# Mutating a minibinder against a Ciona HECT-type E3 ubiquitin transferase

The target was a HECT-type E3 ubiquitin transferase from Ciona intestinalis.

Target sequence: MYSFEGDFRSSPNVSLGGRSGTDRLTKANLLQKAHEERQKREEARQRLRAAIILQSSVRSFLQRQKVKNFLRGKFEEKKKIGQNLVELTRLLCYFYDEKKVSDLNNLTWLLQQIFKFTPDWTTQCSDFLRKQILVKTCRALQTIPPTHMATPLRAIEVLTQAKYWGDDYITMWGLLVNNGFFTSMLRVFDVKVPHDLEPSSGHNPHLVLANSLLQLLRLPMTLHEASNPEFQIDSEISDIFE

Starting binder sequence: MSEEEYEEYQRQINAYAREYLDLLDRFQRAIVEGRPKAEPRRYFLEAAEVYYKYLKPAMEVNNS

The two are predicted to dock like this:
């Protein structure tokens, strides 16, 4: 590709005469056509570049889906062989698609395994992987059937304990709030608390749920206490999940 | 920002934090008292609104 102005010498140099009005108009018309053709070539190049970018984007997407499906297969194999929860966590975080029911089921299964080995899992998993599991679990509460909410809700309660996070506690809560924490808690409330419950049994399970939700809803205030040491509403609140 | 403006800003944030916790207390109390579900649901939504409008921006400034 030559420069935009580098090849003006393609026109023939068969000039002997003076510059008549006809010659100036003819030259002006040739220059205008050359400009229009440069614009058309530029537009064609832009269309080609856009097509290449689109084709490359589609190819990249399909390659990522192939890798994810391969890793889903590895996840299923490792489920059968043994308990390497860190590797299972890493695989799931890579392939997880919240729109796939099988991925949601595998998240739930993984959480149940994590409950059996929580101290070891939290020690061995990176902060990044633990944050990813929490975010995915929080978002799962927005769509999972009500009968399956117990596992993700318990995972939020267990894995947000301050003792597991140290300096990353504030960042972890920022991620949860940015990923619909309040929406998820509201949905739990909406589907688990009945409108017109008759107290026929004498025991009120709504108090247990209300206390669990309240404990979770108070945790963002730990962020304000850490950011403002002069702000103290209740030291017991800041210690609830340690 | 002057020191006085910063202190006033901090007082406002603390007031919103107290409002948030008061709304959560009302949420819990309404459930304990067996109030119609719309009432504790309203307290929840008001608490979330206070947090998103006033408390979350304060946290993002401190964490940036």
């Amino acid at each position: 590709m030559y420069s935009f102005e580098g090849d003006f010498r393609s026109s023939p140099n068969v000039s002997l005469g003076g510059r008549s009005g006809t010659d100036r108009l003819t030259k002006a018309n040739l220059l205008q056509k050359a400009h229009e053709e440069r614009q058309k070539r530029e537009e064609a190049r832009q269309r080609l570049r856009a097509a290449i970018i689109l084709q490359s984007s589609v190819r990249s997407f399909l390659q990522r889906q192939k890798v994810k499906n391969f890793l889903r297969g590895k996840f299923e194999e490792k489920k059968k062989i043994g308990q390497n929860l860190v590797e299972l966590t890493r695989l799931l975080c890579y392939f997880y698609d919240e729109k796939k029911v099988s991925d949601l089921n595998n998240l739930t299964w993984l959480l149940q395994q994590i409950f059996k080995f929580t101290p070891d899992w939290t020690t061995q998993c990176s902060d990044f992987l633990r944050k990813q599991i929490l975010v995915k679990t929080c978002r799962a509460l927005q769509t999972i059937p009500p009968t399956h909410m117990a596992t993700p809700l318990r995972a939020i309660e267990v894995l947000t304990q301050a003792k597991y996070w140290g300096d990353d506690y504030i960042t972890m809560w920022g991620l949860l709030v940015n990923n619909g924490f309040f929406t998820s808690m509201l949905r739990v409330f909406d589907v688990k608390v009945p409108h017109d419950l008759e107290p026929s049994s004498g025991h009120n399970p709504h108090l247990v749920l209300a206390n669990s939700l309240l404990q979770l809803l108070r945790l963002p205030m730990t962020l304000h206490e850490a950011s403002n040491p002069e702000f103290q509403i209740d030291s017991e609140i800041s210690d609830i999940f340690e | 920002m002057s020191e006085e403006e910063y202190e006033e800003y901090q007082r406002q944030i603390n007031a919103y934090a107290r409002e948030y916790l008061d709304l959560l207390d009302r949420f819990q109390r309404a459930i304990v008292e067996g109030r119609p579900k719309a009432e504790p649901r309203r307290y929840f939504l008001e608490a979330a609104e206070v947090y998103y409008k006033y408390l979350k921006p304060a946290m993002e400034v401190n964490n940036s």

All structures and binding outcomes described here came from computation, and none was measured.

## K37S

K37S, in the binder's second helix, was predicted to impair binding relative to the starting design, which served as the first baseline. Lysine had lain against target F189, D190, V193 and H195, hydrogen-bonding to the backbone of D190 and V193. Serine engaged only H195, through packing and backbone hydrogen bonds, and was probably too short to span the patch.

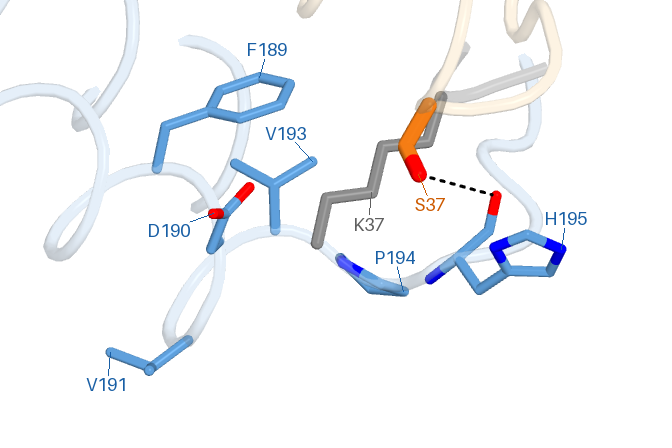
K37S beside target F189, D190, V193 and H195, with the old side chain gray, the new one orange and target residues blue. These views use one predicted model apiece and draw its polar contacts as dashes; only those that persist from model to model count as bonds in the text.

## N14E+F27L

With N14E+F27L, both in the first helix, predicted affinity decreased sharply. N14 had hydrogen-bonded to target N228 and rested on F231, whereas glutamate found no lasting partner. Residue 27 exchanged target F189 for L214, and binder A17 also left target F231. Either mutation could have been responsible.

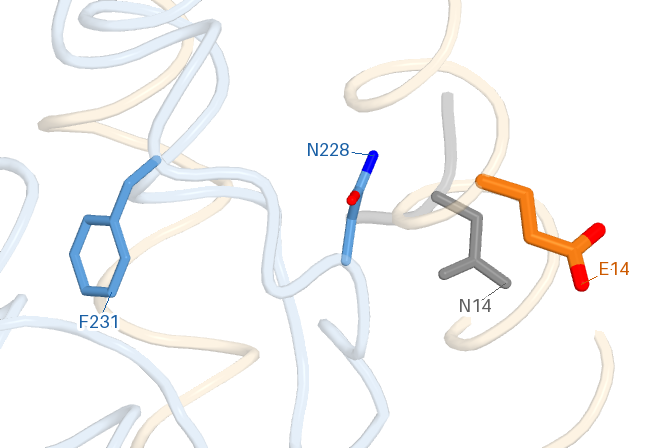
N14E with target N228 and F231.

## N63F

N63F, near the binder's C-terminus, left predicted affinity essentially unchanged. Phenylalanine kept asparagine's contact with target I170 and added S227, but extra bulk at this end apparently offered little.

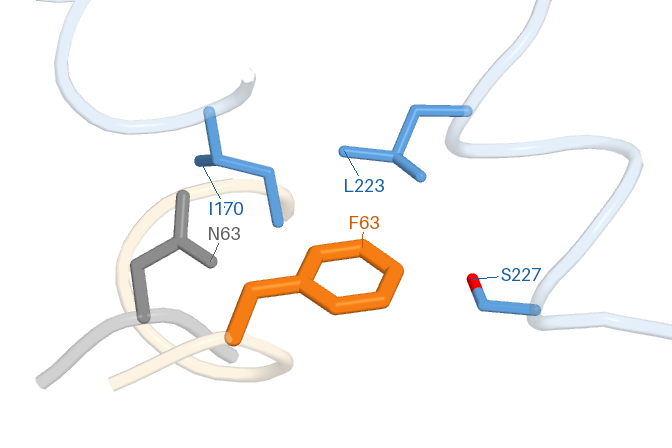
N63F with target I170, L223 and S227.

## L21V

The modelled interface was about as good with L21V as without it. Leucine in the first helix had touched target I233, and valine met R218 and F231 as well. Binder N14 lost its hydrogen bond to target N228, suggesting that this bond was dispensable. The baseline stood.

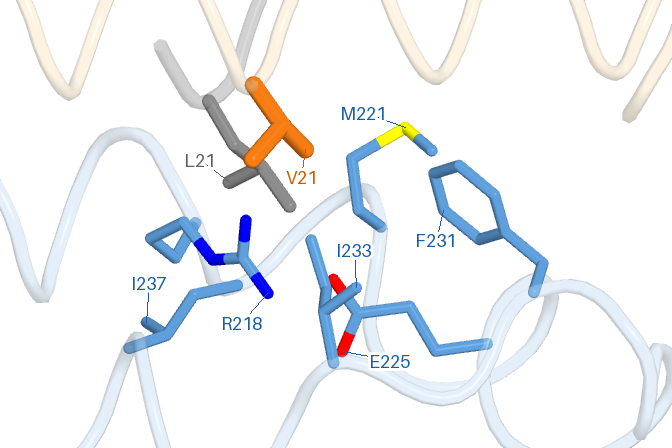
L21V among target R218, F231 and I233.

## R41D

R41D, in the second helix, was predicted to impair binding severely. Arginine had stretched across target L186 and F189 and formed a salt bridge with D190. Aspartate held no stable contact, and the binder adopted a different pose. Replacing a long cation with a short anion plausibly sacrificed the packing and turned attraction to D190 into repulsion.

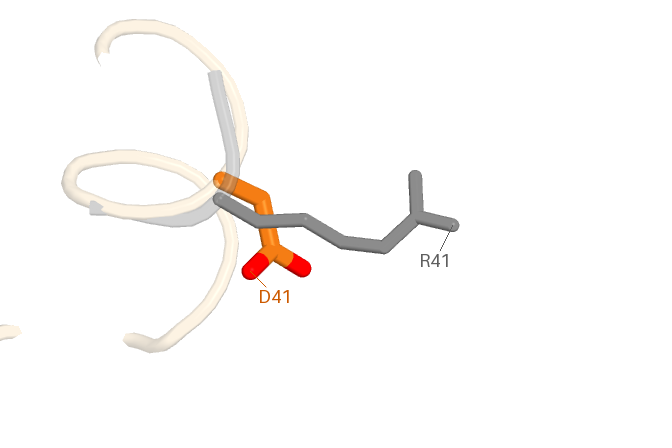
R41D with the old binder overlaid on the new pose, where no target residue lies close enough to be drawn.

## Y20F

The modelled interface deteriorated greatly with Y20F. This first-helix tyrosine had nestled against target F182, L217 and M221 and hydrogen-bonded to the L217 backbone. Phenylalanine retained F182 and M221 but lost L217 entirely, and binder Y52 gave up some contacts too. Since only a hydroxyl had been removed, its hydrogen bond probably anchored the ring.

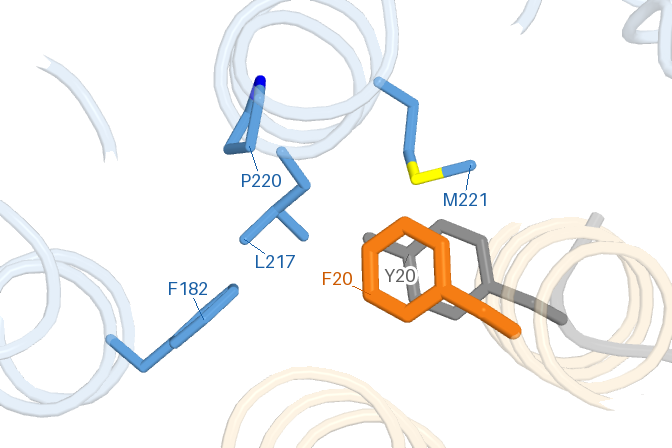
Y20F with target F182, L217 and M221.

## L24F

Predicted affinity decreased steeply with L24F, one helical turn further on. Phenylalanine touched target L214 and L217 just as leucine had, so the local contacts did not explain the loss. Farther away, binder Y51 left target P220 and binder M59 left target H224, hinting that the larger ring disturbed how the helices sat.

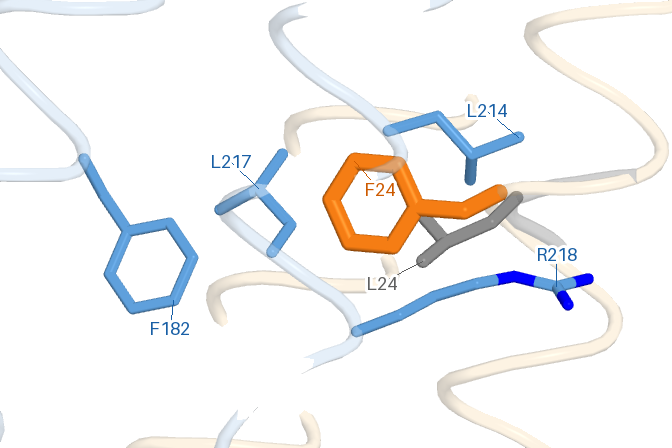
L24F with target F182, L214, L217 and R218.

## L24E

L24E was predicted to impair binding heavily. Glutamate kept leucine's neighbours, target L214 and L217, and gained a salt bridge and a backbone hydrogen bond with R218. However, binder Y20 and Y52 lost touch with target F182. The cost of placing a charge among leucines may have outweighed the new pairing.

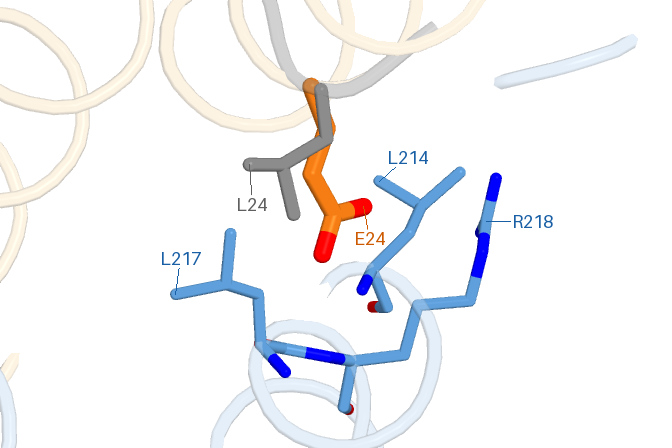
L24E with target L214, L217 and R218.

## N14M+N62Q

With N14M+N62Q, the modelled interface deteriorated. Methionine preserved the contact with target F231 but could not reproduce asparagine's hydrogen bond to N228. Near the C-terminus, where N62 had lacked a regular partner, glutamine only grazed target S227 and N228. Because L21V had shed the same hydrogen bond harmlessly, the cause remained unclear.

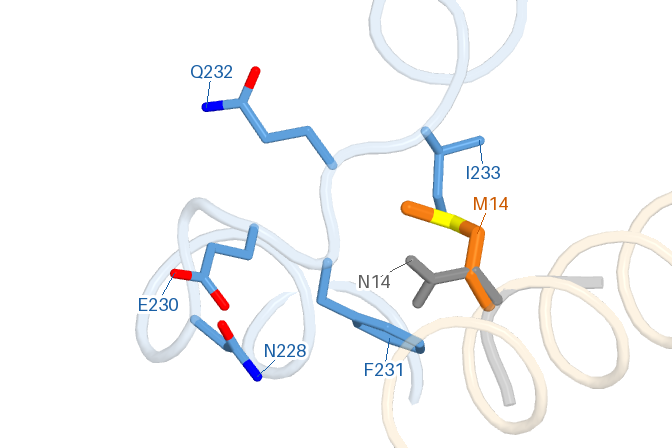
N14M with target N228, E230 and F231.

## Y20V+I31V

Y20V+I31V decreased predicted affinity drastically, and the complex could not be modelled with confidence. Both mutations shortened first-helix side chains: Y20 had engaged target F182, L217 and M221, while I31 had covered F189 and A210. Lost packing was a plausible cause, although the new contacts could not be read reliably.

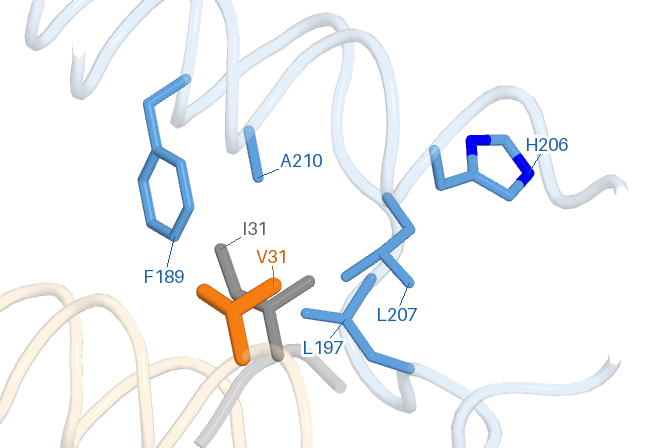
I31V with target F189, L207 and A210.

## K37Y+M59L

K37Y+M59L, both in the second helix, was predicted to impair binding. Tyrosine lay on target F189, D190 and H195 and hydrogen-bonded to D190, but lost lysine's hold on V193. Leucine met target H224 as methionine had. The contacts pointed toward position 37, though the mutations' separate effects were unknown.

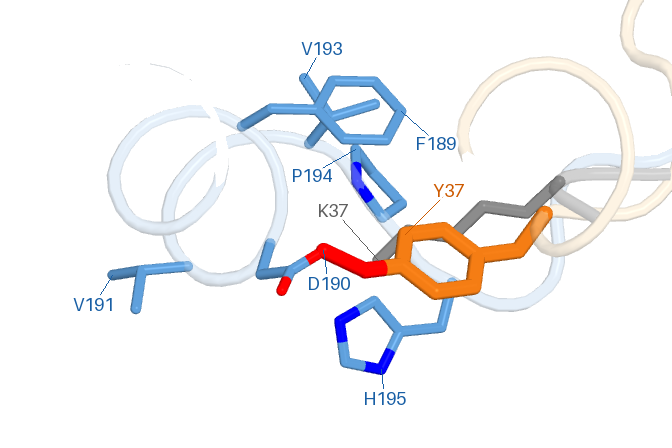
K37Y with target F189, D190, V193 and H195.

## Q28H

Q28H, in the first helix, was predicted to improve binding and became the baseline. Histidine preserved glutamine's hydrogen bond to target N211 and its contact with L214, while adding A210. Nearby, binder F27 gained target L213, although binder L24 left target L214. A flat ring able to hydrogen-bond seemed to suit this boundary between polar and nonpolar surface.

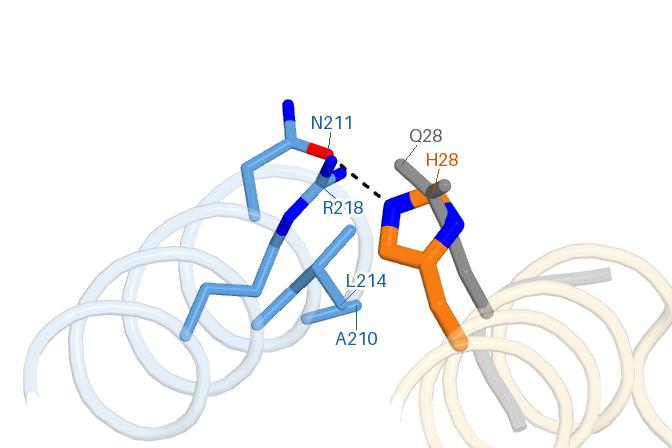
Q28H with target A210, N211 and L214.

## L24D+F27W

Adding L24D+F27W to the Q28H baseline made the modelled interface deteriorate markedly. Residue 24 kept target L217 but lost R218. Tryptophan extended phenylalanine's contacts with target F189 and L213 to A210, L214 and L217, without rescuing the design. The earlier L24E result made the acid a likely cause, but crowding by tryptophan could not be excluded.

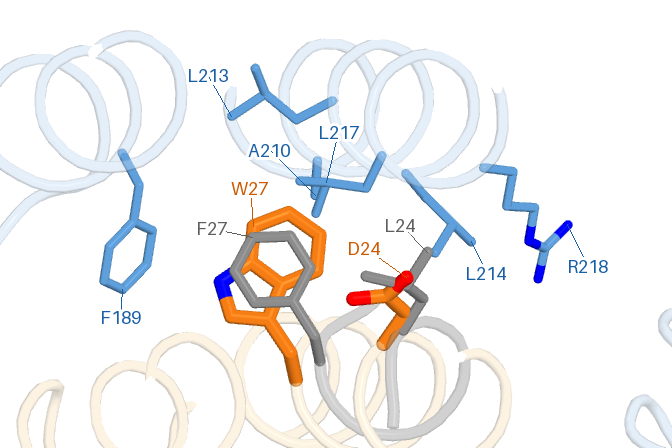
L24D+F27W with target F189, L213, L214, L217 and R218.

## K37H

K37H made little difference to predicted affinity and was not retained. Histidine covered target F189, D190, V193 and H195, kept the hydrogen bond to the V193 backbone and traded the one to D190 for one to H195. Compared with serine and tyrosine, this suggested that reaching V193 mattered more than carrying lysine's charge.

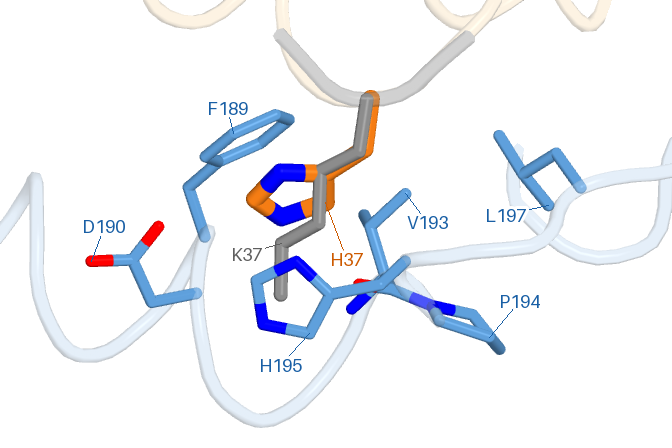
K37H with target F189, D190, V193 and H195.

## Y52D

With Y52D, in the second helix, the modelled interface held roughly level. Tyrosine had rested on target V177 and F182 and hydrogen-bonded to the V177 backbone, whereas aspartate merely brushed V177. Those contacts appeared expendable, so their disappearance in earlier designs probably did not explain those losses. The baseline kept its tyrosine.

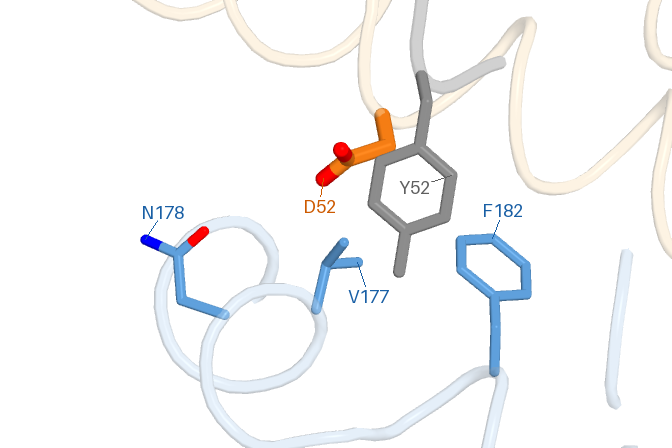
Y52D with target V177, N178 and F182.

## Y20V

Y20V alone decreased predicted affinity substantially. Valine retained target M221 but lost both F182 and the hydrogen bond to the L217 backbone. Together with Y20F, this implied that the site needed tyrosine's reach and hydroxyl. It could also account for the Y20V+I31V result, leaving the effect of I31V unresolved.

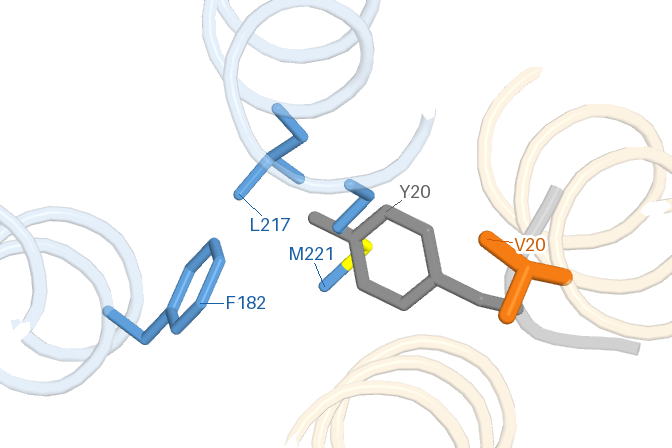
Y20V with target F182, L217 and M221.

## V32A

V32A, late in the first helix, had no appreciable effect on predicted binding, and the baseline stayed. Both residues hydrogen-bonded to target N204 through their own backbone, an interaction that needs no particular side chain.

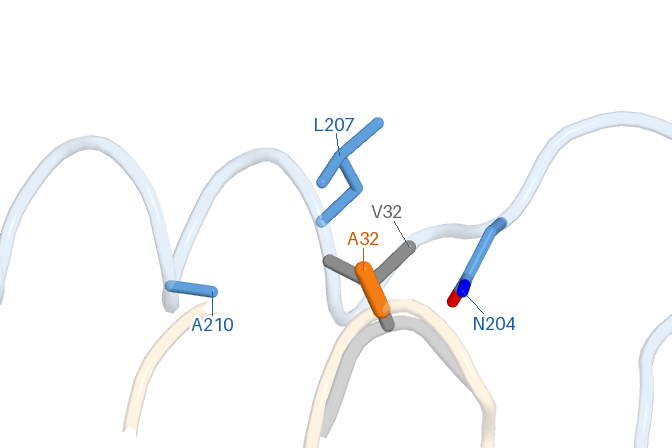
V32A with target N204, L207 and A210.

## Y52K+M59F

Predicted affinity increased with Y52K+M59F, and both mutations were kept. Lysine lay along target V177 and F182 without tyrosine's backbone hydrogen bond. Phenylalanine retained methionine's contact with target H224 and added I170 and M221. Binder R18 also formed a salt bridge with target E230. Broader nonpolar packing at position 59 was a reasonable explanation, but neither mutation was tested alone.

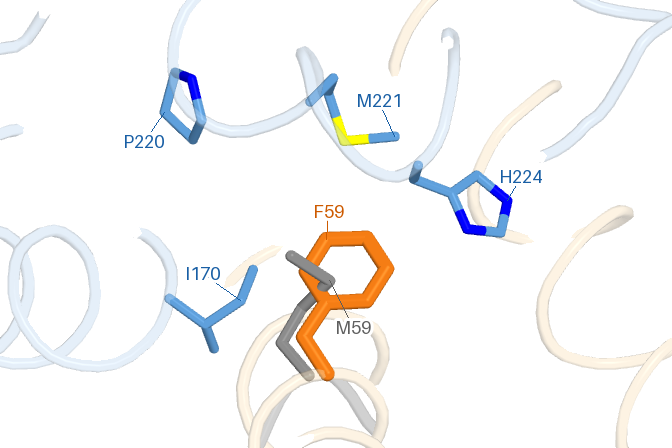
M59F with target I170, P220, M221 and H224.

## What this target wants from a binder

The best design overall carried Q28H+Y52K+M59F. Its interface was modelled with confidence, and its predicted binding was greatly improved over the start.

Final binder sequence: MSEEEYEEYQRQINAYAREYLDLLDRFHRAIVEGRPKAEPRRYFLEAAEVYKKYLKPAFEVNNS

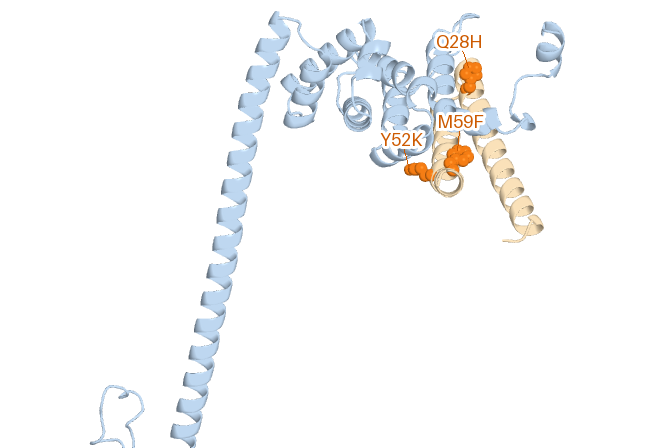
The final complex, with the target pale blue, the binder pale orange and side chains that differ from the start as orange spheres.

The predictions favored a closely fitted hydrophobic core secured by polar anchors. On the binder's first helix, that meant tyrosine at 20 for the target's L217 backbone, leucine at 24 beside target L214 and L217, and histidine at 28 for target A210 and N211. On the second, it meant lysine or histidine at 37 to reach target V193 and arginine at 41 to pair with target D190. Phenylalanine at 59 was favored in combination with lysine at 52.

Binder F27, I31 and F44 also lined the target's nonpolar surface, although their individual importance was not established. Positions 21, 32, 52 and 63 tolerated the replacements tried.

The predictions disfavored losing the hydroxyl at 20, an aromatic ring or acid at 24, serine at 37 and charge reversal at 41. Additional contacts did not reliably increase predicted affinity, and side chains that matched their site in size and polarity appeared to matter more.